Target, a flavin reductase-like domain-containing protein from Sphingomonadaceae: MFRQSMRRLASSVSVVACLADGEWVGMSATSVTSLTMDPPALLVCVNKQASMAAHLTLGMHFSVNLLNREHEGLSAAFGSSKLRAERFKDGGWAAGSSGVPVMGEALAAIECTVDKMVEYGSHVIVIGRVEEVRMGNEAHPLVYFDGKYR

Starting design, a 94-residue minibinder: GEAEVERFLEQFDPSVRFTFRNILASPRRGPKALARFLRFLPEDYGGISPENQARFLQLFREAHPEAAEEARRAVRERLAPRQSPAELAEILRQ

Backbone model:
Amino acid sequence: MFRQSMRRLASSVSVVACLADGEWVGMSATSVTSLTMDPPALLVCVNKQASMAAHLTLGMHFSVNLLNREHEGLSAAFGSSKLRAERFKDGGWAAGSSGVPVMGEALAAIECTVDKMVEYGSHVIVIGRVEEVRMGNEAHPLVYFDGKYR
Amino acid sequence: GEAEVERFLEQFDPSVRFTFRNILASPRRGPKALARFLRFLPEDYGGISPENQARFLQLFREAHPEAAEEARRAVRERLAPRQSPAELAEILRQ
């Protein structure tokens, strides 16, 4: 019942990315939420079993890159270990001000600093203080709804 | 040991606990991550005493003897611009 109800919650798809040991890493996410404007902050829910979770520390930089409908393949690459080598080839990725990967083709790319983390069950809520925003071209957002990308 | 680390961590915000556990899990990344963590805490969490900063460094060095000098050096370099000489000496005397 709960899983079925969540399929009816349309969610924007993003890639959350950071530096780990000098390498760019990232994951696709549908849990990014604007939290507050005072100060500007967002949150994202990260599965503790995701490889990114082992790198999360207070004061760490990360980016949130909002995807458009043309980025379905890119999103899939961040969800598959088989496609790891393909992850940063498309999307116009470049180092941001903090060195984290920033997606030039994103609807918006938001650089954040980890400001707070709250563990609950299988996940950690990561609160990111917004440091910088880069707006991209307007396009139809990539949405996850009813188990499918739209 | 692990029990000592967990008892020490119980006094801190969950974000601090999660962060330090990740630092301890990685001796290769740990030194730089620890230095950044100790620099971050005084400014954004109302300050952590030099005594507690020293304990974080001590616990990392005990867990990873092979990275202990790298950790001390990373912490000195990162904190020296912001800490008084007396505070830095206390933090590094471990």

The site spanned the target's helical residues A53 to H55, the loop L56 to L58, and strand residues including G59, M60 and T113 to M117. Charged groups such as D21, E119 and R129 accompanied this partly hydrophobic surface. The binder faced it with helices 2 and 3 and nearby loops. Nothing was measured: all structures and effects on binding came from computation.

## Mutant 1: P14→G

Binder P14, in helix 2, had no steady contact with the target. Glycine was predicted to improve binding greatly, and the mutant became the running best. G14 only grazed target M117, while binder F37 gained contact with target L58. Removing the rigid proline ring may have let the helix settle better.

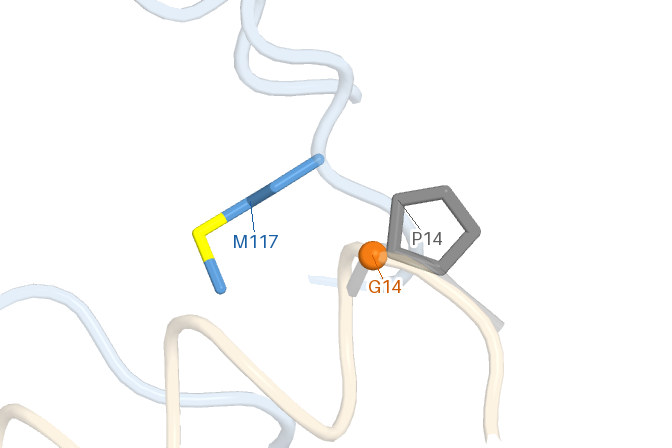
P14→G near target M117, with the old side chain gray, the new one orange and the target blue. Here and below, any dashes link polar atoms that lie close in one sampled model; the text counts only contacts that most of the models share.

## Mutant 2: T19→Y

Binder T19, in helix 2, lay against target T57 and L58 and hydrogen-bonded to the L58 backbone. With tyrosine, predicted binding was far weaker than for the running best. No reliable binding arrangement emerged, probably because a large ring could not fit so near the target's main chain.

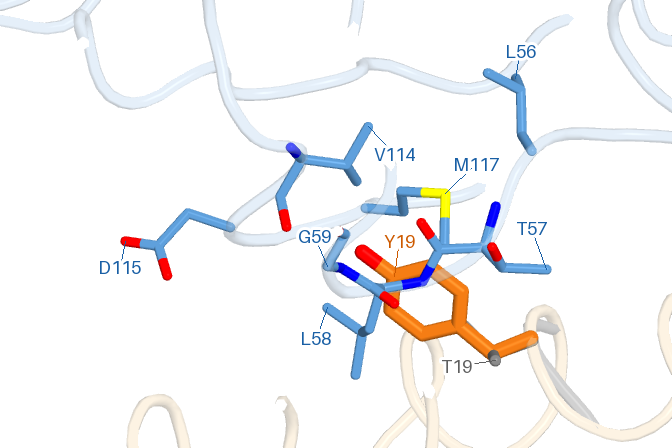
T19→Y laid onto the earlier design's pose, near target T57 and L58.

## Mutant 3: F18→V

The ring of binder F18, in helix 2, rested on target M117 and E119. Valine was computed to be highly unfavorable, and the binder could not be placed with confidence. Although hydrophobic, valine likely lacked the reach and breadth to cover this patch.

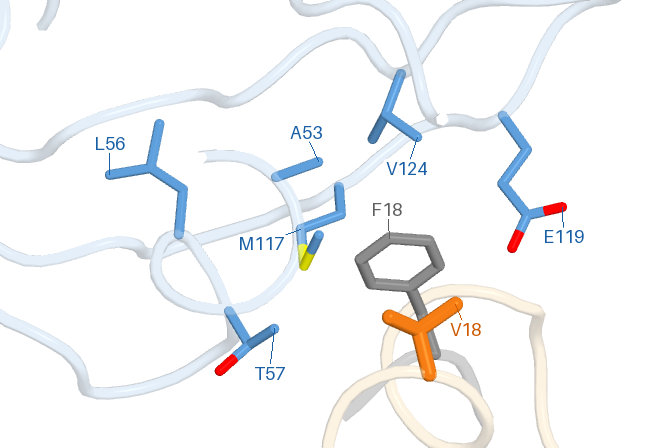
F18→V with target M117, E119 and V124.

## Mutant 4: R29→E

In helix 3, binder R29 contacted target D21 and hydrogen-bonded to H55 and the A54 backbone. The charge reversal was expected to hurt badly, and it left the complex uncertain. Glutamate could not replace arginine's hydrogen-bond donors and may have repelled target D21.

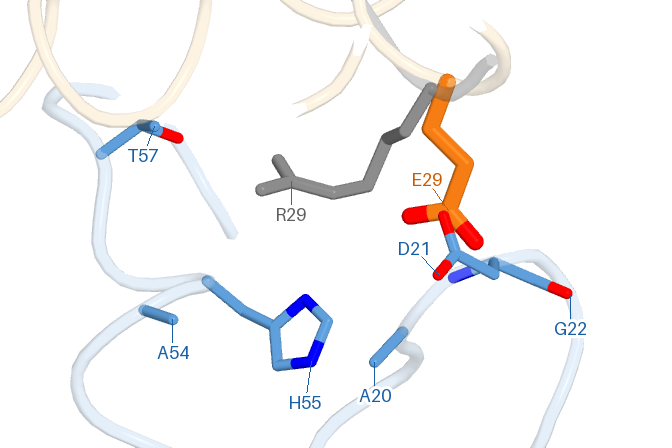
R29→E laid onto the earlier design's pose, near target D21, A54 and H55.

## Mutant 5: R36→A

Binder R36, also in helix 3, hydrogen-bonded to target T57 and lay along G59 and M60. Alanine was predicted to impair binding severely, with no dependable docking. A methyl group presumably supplied neither the polar tip nor the long packing surface.

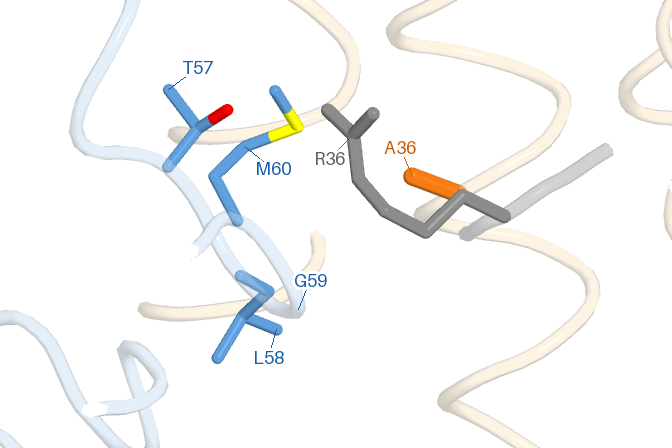
R36→A with target T57, G59 and M60.

## Mutant 6: D44→W

Binder loop residue D44 formed a salt bridge with target R129. The substitution was computed to be unfavorable. W44 met target L58 and G59 and hydrogen-bonded to D115, but the salt bridge vanished, and binder F40 and Y45 lost contact with L58. The indole seemed to gain its place at its neighbors' expense.

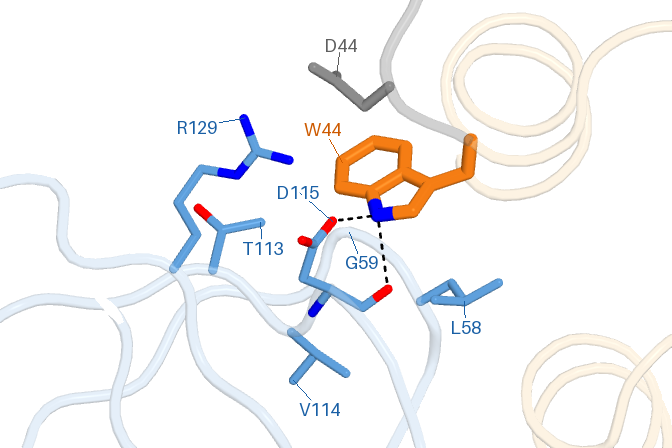
D44→W with target L58, G59, D115 and R129.

## Mutant 7: F37→M

Binder F37, in helix 3, leaned on target L58. Predicted binding was stronger with methionine, making this the running best. M37 only brushed L58, while binder Y45 gained a hydrogen bond to the target's D115 backbone and binder D44 came near the like-charged D115. A flexible side chain may have let the loop resettle, though these mixed changes did not clearly explain the gain.

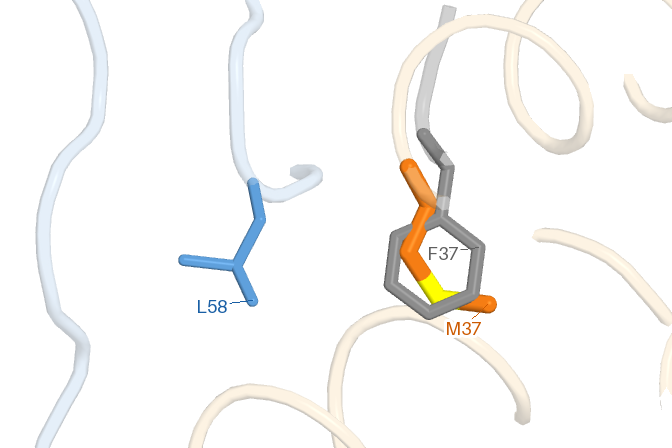
F37→M beside target L58.

## Mutant 8: R21→Y

From helix 2, binder R21 made a salt bridge with target E119. Tyrosine was expected to hurt greatly, and the binder's position became uncertain. The likely cause was that a neutral ring could not replace the charge pair.

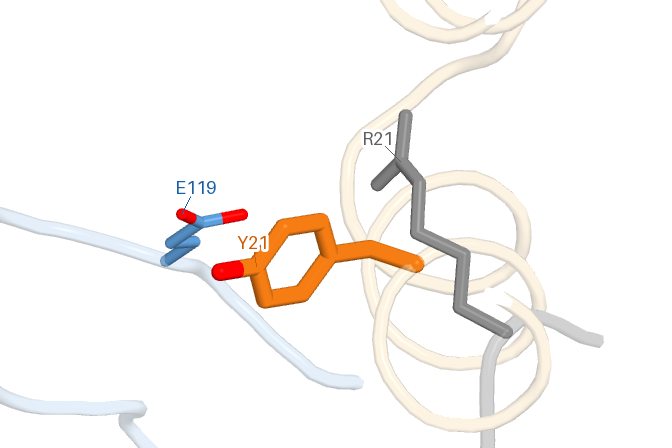
R21→Y beside target E119.

## Mutant 9: S15→K

Binder S15, in helix 2, touched target L58 and hydrogen-bonded to the M117 backbone. Lysine made predicted binding much weaker and yielded no trustworthy complex. It was probably too long for a spot where a small hydroxyl reached the target strand.

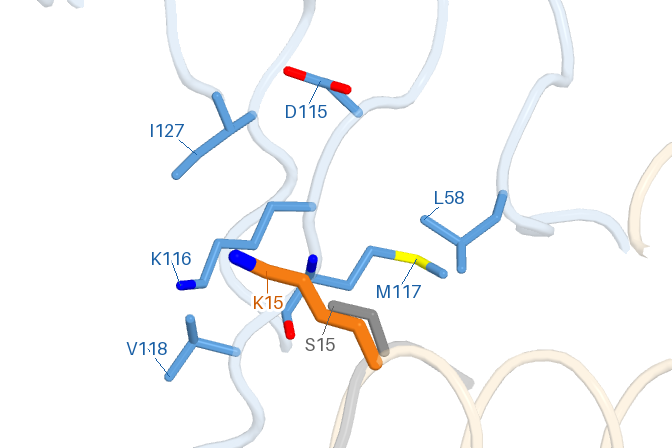
S15→K laid onto the earlier design's pose, near target L58, K116 and M117.

## Mutant 10: F18→K

In the running best, binder F18 covered target M117, E119 and V124. Lysine was computed to be strongly unfavorable, and no convincing fit was found. Any attraction to E119 apparently could not make up for the ring. Together with valine, this suggested a need for broad hydrophobic coverage.

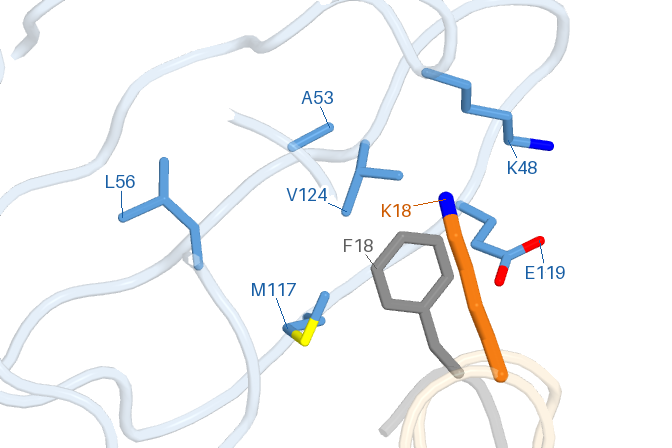
F18→K with target M117, E119 and V124.

## Mutant 11: Y45→R

Binder loop residue Y45 touched target L58 and hydrogen-bonded to the D115 backbone. Arginine was predicted to improve binding and was carried into the running best. R45 held no steady target contact, but binder D44 no longer sat close to target D115. Relief of that repulsion may have outweighed the lost tyrosine contacts.

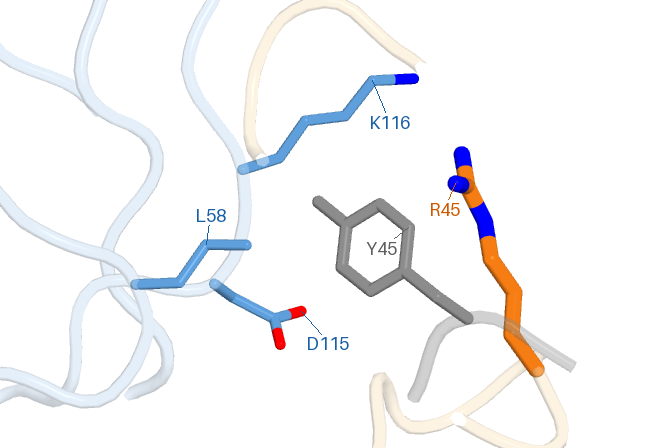
Y45→R with target L58, D115 and K116.

## Mutant 12: N22→H

Binder N22, in helix 2, touched target A54 and hydrogen-bonded to the backbones of A53 and L56. Histidine was predicted to impair binding sharply. H22 met target A54 and T57 without those bonds. Binder F18 gained contact with T57, but binder R21, R29 and R36 lost their polar links to target E119, H55 and T57, respectively. The ring seemed to shift the whole interface.

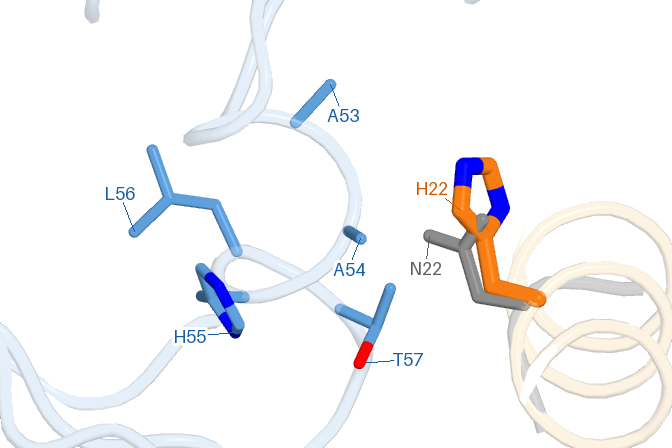
N22→H with target A53, A54, L56 and T57.

## Mutant 13: R29→F

Binder R29 lay against target D21 and H55, hydrogen-bonding to the latter. With phenylalanine, predicted binding was far weaker and the docking unreliable. As with glutamate, the loss of a positive hydrogen-bond donor beside D21 was a plausible cause.

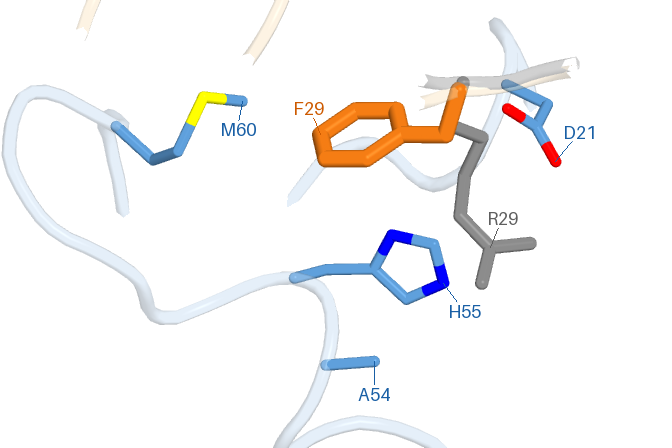
R29→F with target D21 and H55.

## Mutant 14: T19→S

Binder T19 still touched target T57 and L58 and bonded to the L58 backbone. Serine was expected to help, and it joined the running best. S19 kept the hydrogen bond and the T57 contact, and binder I23 now reached T57 too. Dropping a methyl group may have allowed a closer fit, consistent with the result for bulky tyrosine.

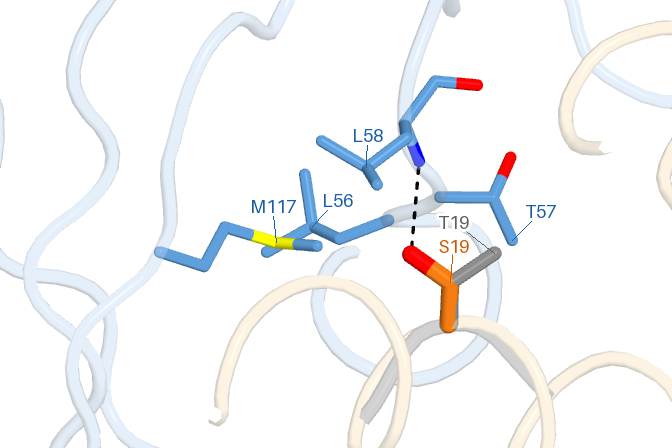
T19→S with target T57 and L58.

## Mutant 15: S15→V

Binder S15 sat against target L58 and K116, bonded to the M117 backbone. Valine was computed to be very unfavorable, leaving the binding mode unresolved. Like lysine, it added bulk and removed the hydroxyl, and either change could have been responsible.

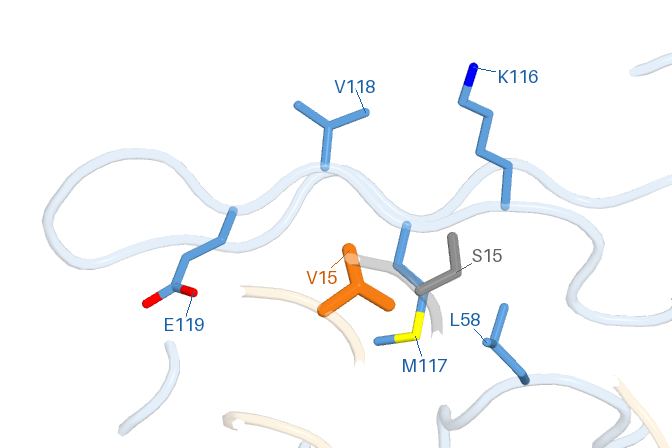
S15→V with target L58, K116 and M117.

## Mutant 16: G14→E

Binder G14 made only glancing contact with target M117. Glutamate was predicted to impair binding. E14 touched target V118 and hydrogen-bonded to the E119 backbone, and binder S19 gained contact with L58. However, binder E43 lost its interactions with target P39, D115 and R129. A side chain here may have tilted the binder, trading distant contacts for local ones.

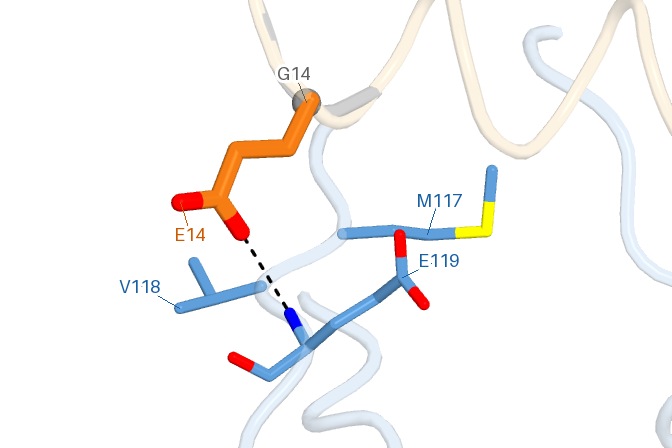
G14→E with target M117, V118 and E119.

## Mutant 17: R21→L

Binder R21 remained paired with target E119. Leucine was expected to hurt severely, and no credible placement emerged. Aliphatic and aromatic replacements had now fared alike, pointing to the lost salt bridge.

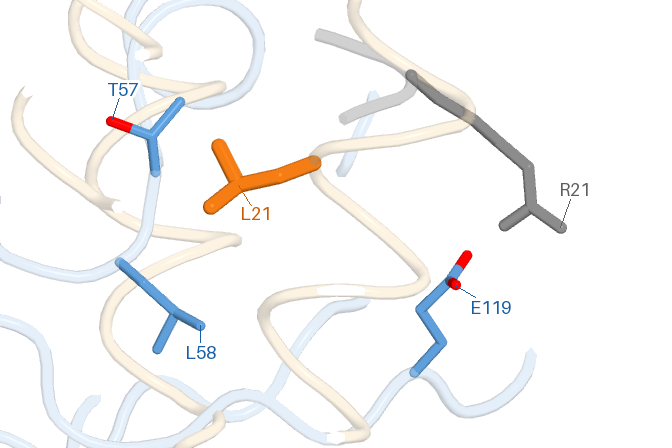
R21→L laid onto the earlier design's pose, near target T57, L58 and E119.

## The resulting design

The overall best was mutant 14, carrying P14→G, F37→M, Y45→R and T19→S. Its predicted binding was far stronger than that of the starting design, and its interface was modelled with confidence.

Final sequence: GEAEVERFLEQFDGSVRFSFRNILASPRRGPKALARMLRFLPEDRGGISPENQARFLQLFREAHPEAAEEARRAVRERLAPRQSPAELAEILRQ

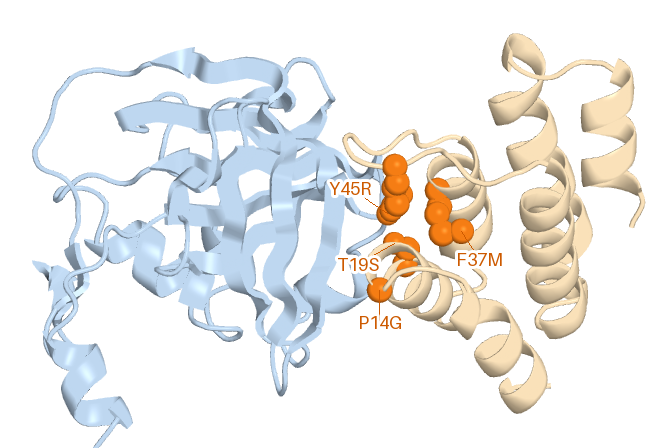
The final complex, with the target pale blue, the binder pale orange and side chains differing from the start as orange spheres.

## What this target wants

On binder helix 2, the predictions favored small hydroxyl residues at 15 and 19, bonding to the target's M117 and L58 backbones, and asparagine at 22 for the A53 and L56 backbones. They favored a broad hydrophobic ring at 18, over target M117 and V124, and glycine at 14.

Arginine was preferred at binder positions 21, 29 and 36, facing target E119, D21 with H55, and T57, respectively. Further along, methionine at 37 and arginine at 45 were favored, while binder F40 covered target L58 and G59 and binder E43 paired with target R129.

The predictions argued against bulk at binder positions 14, 15, 19, 22 and 44, against giving up the ring at 18, and against removing the arginines at 21, 29 and 36. They favored preserving the backbone hydrogen bonds of helix 2 and the salt bridges over adding contacts that displaced them.